# Nanobody substitutions against an isopentenyl-diphosphate Delta-isomerase

A binder at this site on isopentenyl-diphosphate Delta-isomerase from Actinomycetes must cover hydrophobic side chains on a largely helical surface while accommodating the polar and charged groups among them. All structures and outcomes here come from computation, and none has been confirmed by experiment.

Target sequence: MTLLQEHSDDSQAEQEVVVLCNPDGAPRGTALKAEVHTTQTPLHRAFSCYIFDEDAHLLLTRRAVGKKTWPGVWTNSVCGHPSPGESDEEAIYRRLAEELGASANAHPHPVLPFFSYEAVDASGIMEREFCPVYRLDIQRQQLGLDPNPDEVAQILWVPFDKVVRTATFIPELLSPWMVEQLSQWPDTV

Starting nanobody: QVQLQESGGGLVQAGGSLTLSCAVSGLISRIQSTGWFRQAPGKEREFVAAIIRIIDFTYYTDSVKGRFTISRDNAKNTVFLQMNSLKPEDTAVYYCAAGKSITVDIIERPSGYAYWGQGTQVTVSS

Modelled complex:
Amino acid sequence: MTLLQEHSDDSQAEQEVVVLCNPDGAPRGTALKAEVHTTQTPLHRAFSCYIFDEDAHLLLTRRAVGKKTWPGVWTNSVCGHPSPGESDEEAIYRRLAEELGASANAHPHPVLPFFSYEAVDASGIMEREFCPVYRLDIQRQQLGLDPNPDEVAQILWVPFDKVVRTATFIPELLSPWMVEQLSQWPDTV
Amino acid sequence: QVQLQESGGGLVQAGGSLTLSCAVSGLISRIQSTGWFRQAPGKEREFVAAIIRIIDFTYYTDSVKGRFTISRDNAKNTVFLQMNSLKPEDTAVYYCAAGKSITVDIIERPSGYAYWGQGTQVTVSS
């Protein structure tokens, strides 16, 4: 397979770009994903998506142990970086397919449209994202999960109230951005 | 920017009940946790109970479990502490506090809360 057979925007992981942004999330350029995480990581666009089934169970994912940052850590359902010109909704569907082998017909709804965070993982790598948070409500049978082992080591469906209790009692079991997102979760979404 | 006002304190005999109220006003969208603390004469301020609004999760110190109930009324932005089976050792000034955190290690501590009420006295006579 040659590079010319891939789709134009994100055909290779080493060529993947992220969208740099202002504090309000407005685009201001791009950087290679492979180079963006340093000791002075520039603010860039991301998203987090929480997938709920018909019984209000949340899909948790454990990051693959080979991930550069937060390897093996439990977190929300799907995260990723929009490509230049890609909407957050388009990026959610793309990453749902890439990470979980899944698709959904439902539209994501914003939960925290202006969420941003900064964190340093155990290896010293900094993350710094303008990272709107969405929820996606689906029927579990129709999602068709086939997790990509390069992205996701494990999955688990958990009642949302128990996920919140985990963040409350043992926040270290979850990613720091998930704990912070739950601490800002609105009353009605 | 967030204002808290306690009410409902007073004198009650042992075995009695009181309901404390905490009216919350201002920029309340930034508040995820509301807690009650108390301070008896000569003692440090101690945690009593908290409610986290995300799922109305409630958490209590051991000495009040089964006797006290924390709740909230979203329509009035008010948090309540129902205190039943009161004992003389429950005598204290009760403070309402509000903050952003949901983690137990933080919500048990006064330092986990950015906003405080002025306090209301509860006196339980023997």

Numbering runs sequentially along each chain, without an antibody scheme. Residues cited from 160 upward are the target's, and all others are the binder's. Each variant is built from, and compared with, the best design so far, called the incumbent.

## Arg30 to Gly and Thr103 to Val

Following Arg30 to Gly and Thr103 to Val, the target is predicted to be bound better than by the starting design. Position 30, in CDR1, has no persistent target contact with either residue. In CDR3, Val103 packs on target Pro171 as threonine did, while Ile54 loses contact with Leu182. A methyl in place of a hydroxyl may suit the nonpolar proline ring, but neither substitution can be credited alone. Both are carried forward.

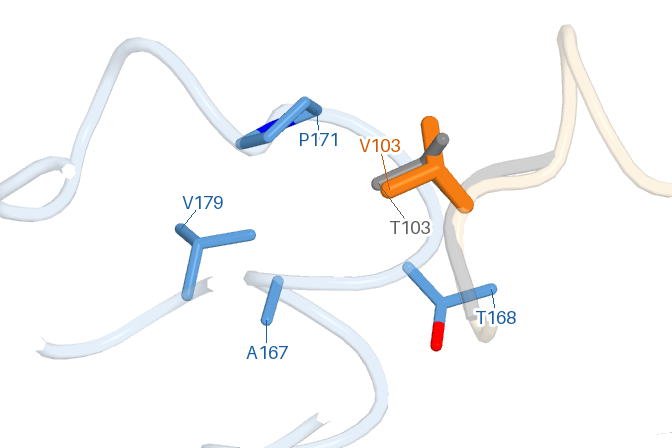
Thr103 to Val near target Thr168, Pro171 and Val179, with the old side chain gray, the new one orange and target residues blue. In every panel, a dashed line is a polar contact in that particular model; a bond that most other predictions lack is treated as absent in the text.

## Lys100 to Ser

With Lys100 to Ser, the binder is expected to bind about as before. Both side chains at this CDR3 position only graze target Ser183, suggesting that the lysine contributes little. The incumbent keeps Lys100.

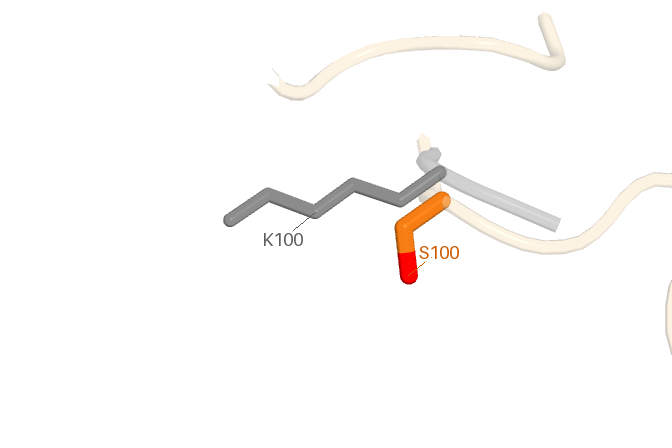
Lys100 to Ser, with no target residue near enough to be drawn.

## Gln32 to Glu

With Gln32 to Glu, the binder may well bind far less avidly, according to the prediction. In CDR1, Gln32 packs on target Ser183 and hydrogen-bonds to the Trp185 backbone, whereas the variant has no reliable pose. Glutamate keeps the bulk but cannot donate a hydrogen bond, and its charge may sit poorly beside backbone carbonyls. Gln32 stays.

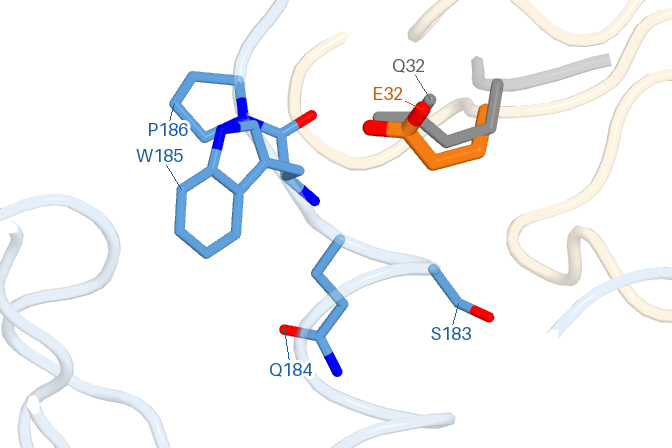
Gln32 to Glu beside target Ser183, Gln184 and Trp185.

## Ile102 to Val

With Ile102 to Val, the modelled association deteriorates sharply. In CDR3, Ile102 packs on target Leu182 and Ser183, and its backbone hydrogen-bonds to Thr168. Valine yields no dependable placement of the binder. It is only one carbon smaller, so this spot probably needs to be filled closely. Ile102 is retained.

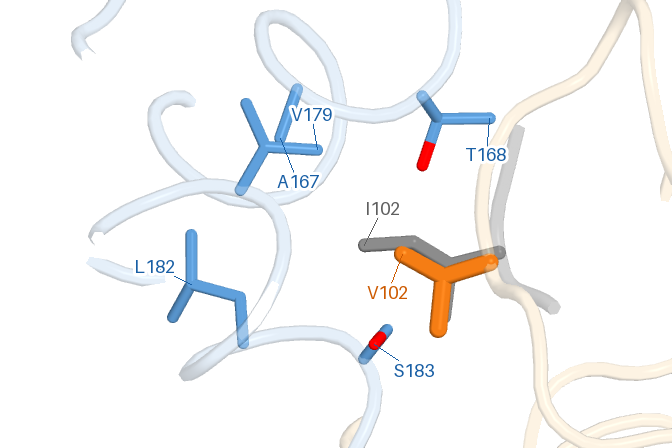
Ile102 to Val among target Thr168, Val179, Leu182 and Ser183.

## Ile55 to Thr

For the binder carrying Ile55 to Thr, predicted association is disfavored relative to the incumbent. Both residues at this CDR2 position pack on target Asp161 and Val164, and the variant adds contact between Ile52 and Thr168. The smaller, more polar threonine plausibly covers Val164 less well, and it is not kept.

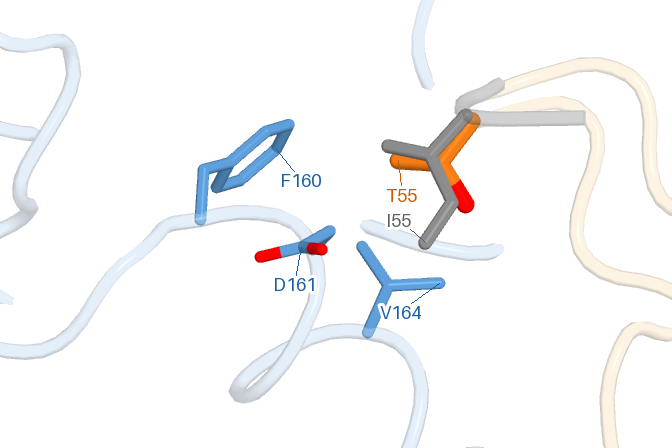
Ile55 to Thr near target Phe160, Asp161 and Val164.

## Phe57 to Ser

In computed binding, the Phe57 to Ser variant is impaired. The CDR2 phenylalanine lies against target Arg165, Thr168 and Phe169, and with serine the pose becomes uncertain. Removing the ring likely takes away a broad packing surface. Phe57 remains.

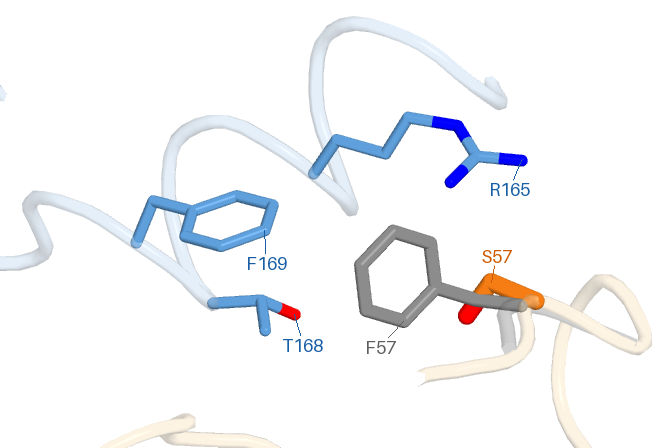
Phe57 to Ser facing target Arg165, Thr168 and Phe169.

## Arg53 to Asn

Following Arg53 to Asn, the target is expected to be bound worse than by the incumbent. Arg53, in CDR2, forms a salt bridge with target Asp187, which the short, neutral asparagine scarcely reaches. Ile54 regains Leu182, but this apparently does not offset the lost reach and charge. Arg53 stays.

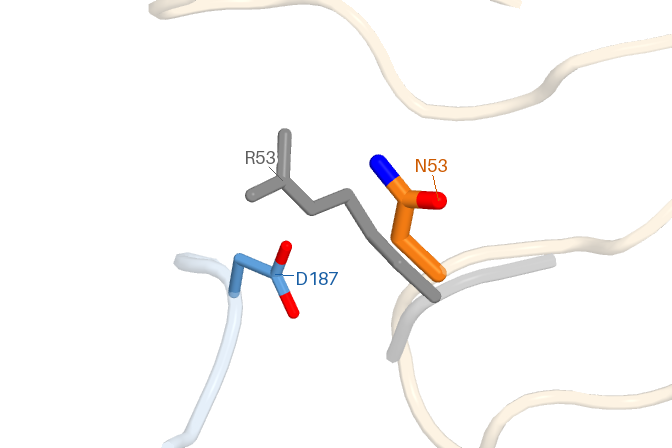
Arg53 to Asn opposite target Asp187.

## Phe57 to Tyr

With Phe57 to Tyr, the binder is predicted to hold the target more loosely. The packing on target Arg165, Thr168 and Phe169 gives way to an uncertain pose. An aromatic ring alone seems insufficient, perhaps because the added hydroxyl lacks room or a partner. Phenylalanine is kept.

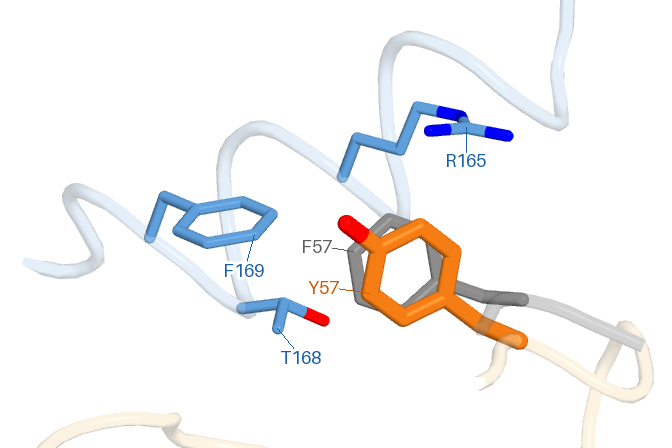
Phe57 to Tyr alongside target Arg165, Thr168 and Phe169.

## Gln32 to Asn

With Gln32 to Asn, the binder is expected to bind more avidly. The shorter amide still packs on target Ser183, and its hydrogen bond moves from the Trp185 backbone to that of Ser183. Arg53 now bonds to the Trp185 backbone, and Ile54 recovers Leu182. Less bulk may let these CDR2 residues settle against the target. This variant becomes the incumbent.

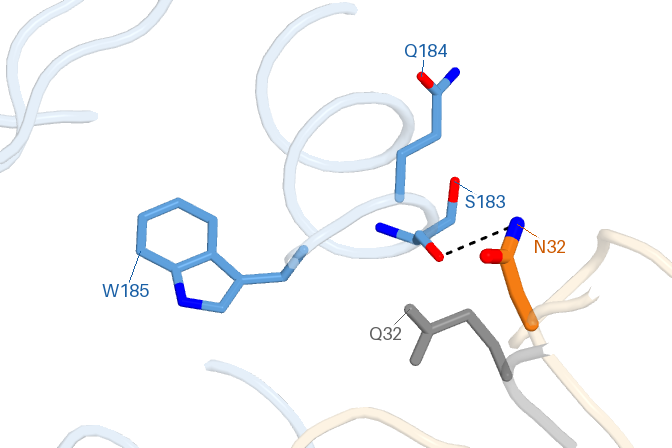
Gln32 to Asn beside target Ser183, Gln184 and Trp185.

## Asn32 to Gly

With Asn32 to Gly, the modelled association improves. Glycine gives up the hydrogen bond and packing at target Ser183, leaving only marginal contact. Lost contacts do not explain a gain, but extra clearance or backbone freedom might. Gly32 is carried forward.

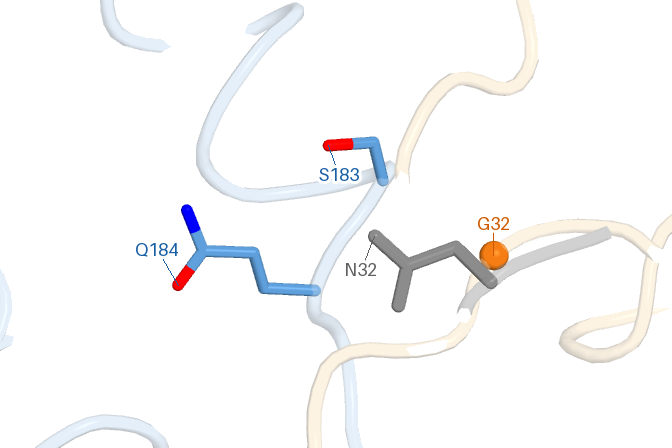
Asn32 to Gly near target Ser183 and Gln184.

## Phe57 to Asn

For the binder carrying Phe57 to Asn, computed association is less favorable than for the incumbent. Asparagine only brushes target Arg165, where the ring also covered Thr168 and Phe169. Tyr59 replaces Ile52 in packing on Thr168. As with serine, a small polar group seems unable to stand in for the ring, and Phe57 remains.

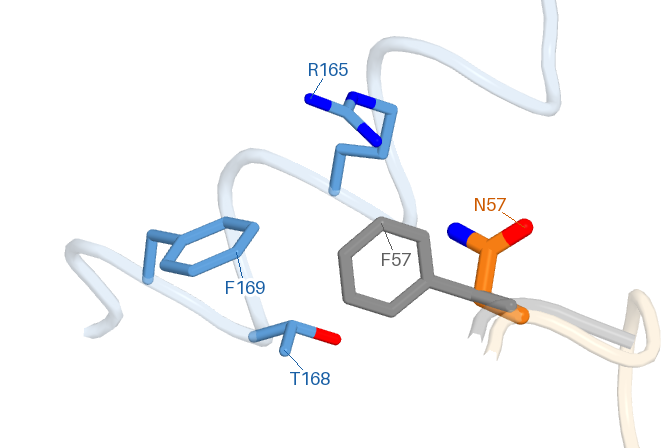
Phe57 to Asn facing target Arg165, Thr168 and Phe169.

## Ile55 to Leu

In predicted binding, the Ile55 to Leu variant is improved. Leucine packs on the same target residues, Asp161 and Val164, but its neighbors rearrange. Phe57 leaves Phe169 and gains Asp161 and Val164, while Tyr59 gains a hydrogen bond to Thr168. Ile52 loses Thr168, and Arg53 loses its salt bridge. Leucine preserves the hydrophobic bulk that threonine lacked, and its different branching may seat CDR2 better. Leu55 joins the incumbent.

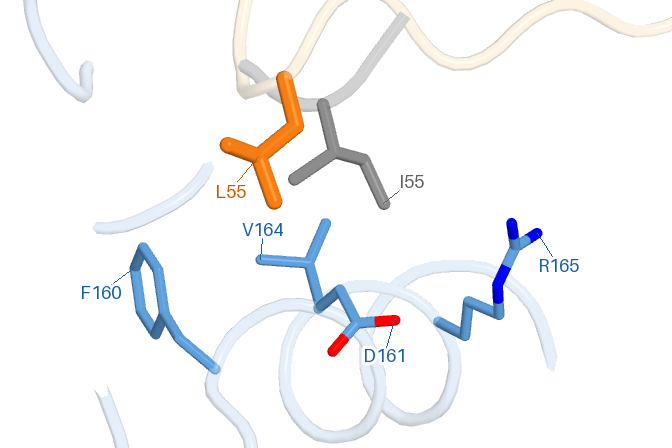
Ile55 to Leu near target Phe160, Asp161, Val164 and Arg165.

## Ile102 to Glu

Following Ile102 to Glu, the target is predicted to be bound far worse than by the incumbent. Isoleucine packs on target Thr168, Leu182 and Ser183, whereas the variant cannot be placed with confidence. Burying a carboxylate against leucine is probably costly. Together with the valine result, this suggests that both size and hydrophobicity matter. Ile102 stays.

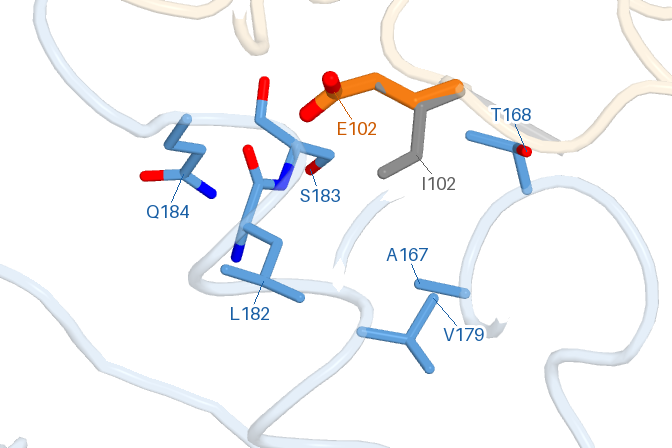
Ile102 to Glu, laid onto the earlier design's pose, among target Thr168, Val179, Leu182 and Ser183.

## Gly32 to Gln

Once Gly32 to Gln restores the starting residue, the modelled binder holds the target much more loosely. Unlike glycine, glutamine packs on target Ser183 and hydrogen-bonds to its backbone. Arg53 also trades packing on Asp187 for a salt bridge. These added bonds do not account for the decline, which instead fits a preference for less bulk at position 32. Gly32 is retained.

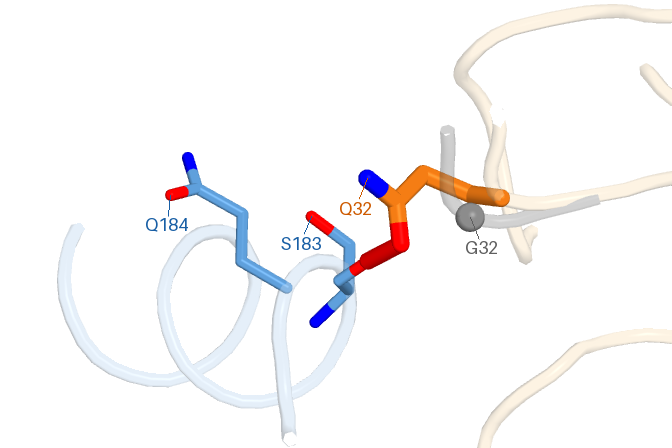
Gly32 to Gln beside target Ser183 and Gln184.

## Tyr59 to Asp and Lys100 to Arg

With Tyr59 to Asp and Lys100 to Arg, the binder is expected to bind less avidly. In CDR2, Tyr59 hydrogen-bonds to target Thr168 and packs on Phe169, while aspartate makes no lasting contact. Arg100 forms a salt bridge with Glu180, where lysine only grazed Ser183, and Arg53 regains its bridge to Asp187. Losing the tyrosine may outweigh these ion pairs, although the two substitutions cannot be separated. Neither is kept.

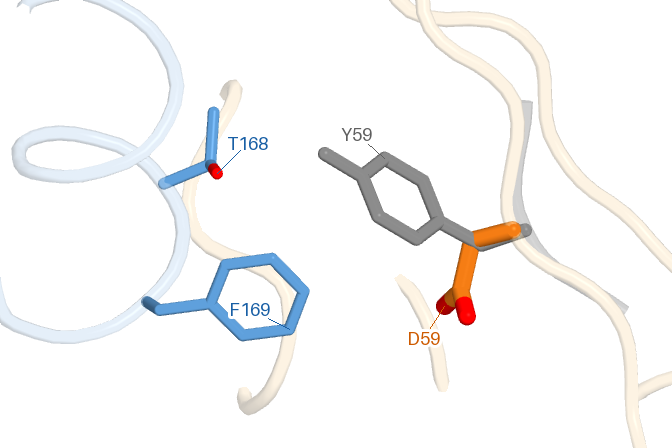
Tyr59 to Asp near target Thr168 and Phe169.

## The overall best design

The best design carries Arg30 to Gly, Gln32 to Gly, Ile55 to Leu and Thr103 to Val. It is predicted to bind far better than the start, with a confidently modelled interface.

Final sequence: QVQLQESGGGLVQAGGSLTLSCAVSGLISGIGSTGWFRQAPGKEREFVAAIIRILDFTYYTDSVKGRFTISRDNAKNTVFLQMNSLKPEDTAVYYCAAGKSIVVDIIERPSGYAYWGQGTQVTVSS

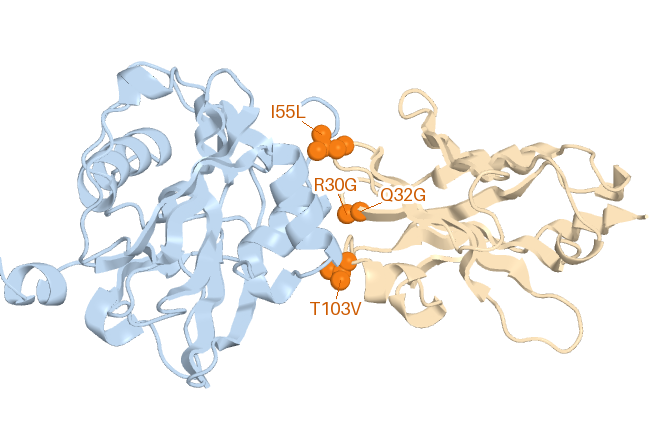
The final complex, with the target pale blue, the binder pale orange and side chains that differ from the start as orange spheres.

## What the predictions favor

The predictions favor closely fitted hydrophobic side chains in CDR2 and CDR3. Leucine at binder position 55 suits target Asp161 and Val164, and phenylalanine at 57 covers both along with Arg165. Isoleucine at 102 fits against Thr168, Leu182 and Ser183. Two further contacts are never varied: Ile54 on Phe160, Val164, Leu182 and Trp185, and Val104 on Thr168 and Phe169. Tyr59 and Val103 also sit in the interface, but are tested only in paired substitutions.

At the polar edge, the predictions prefer glycine at 32 and arginine at 53, which joins framework Arg72 beside target Asp187. They disfavor long side chains at 32, threonine at 55, small polar residues or tyrosine at 57, and valine or glutamate at 102. Extra hydrogen bonds and salt bridges do not by themselves signal better predicted binding at this site.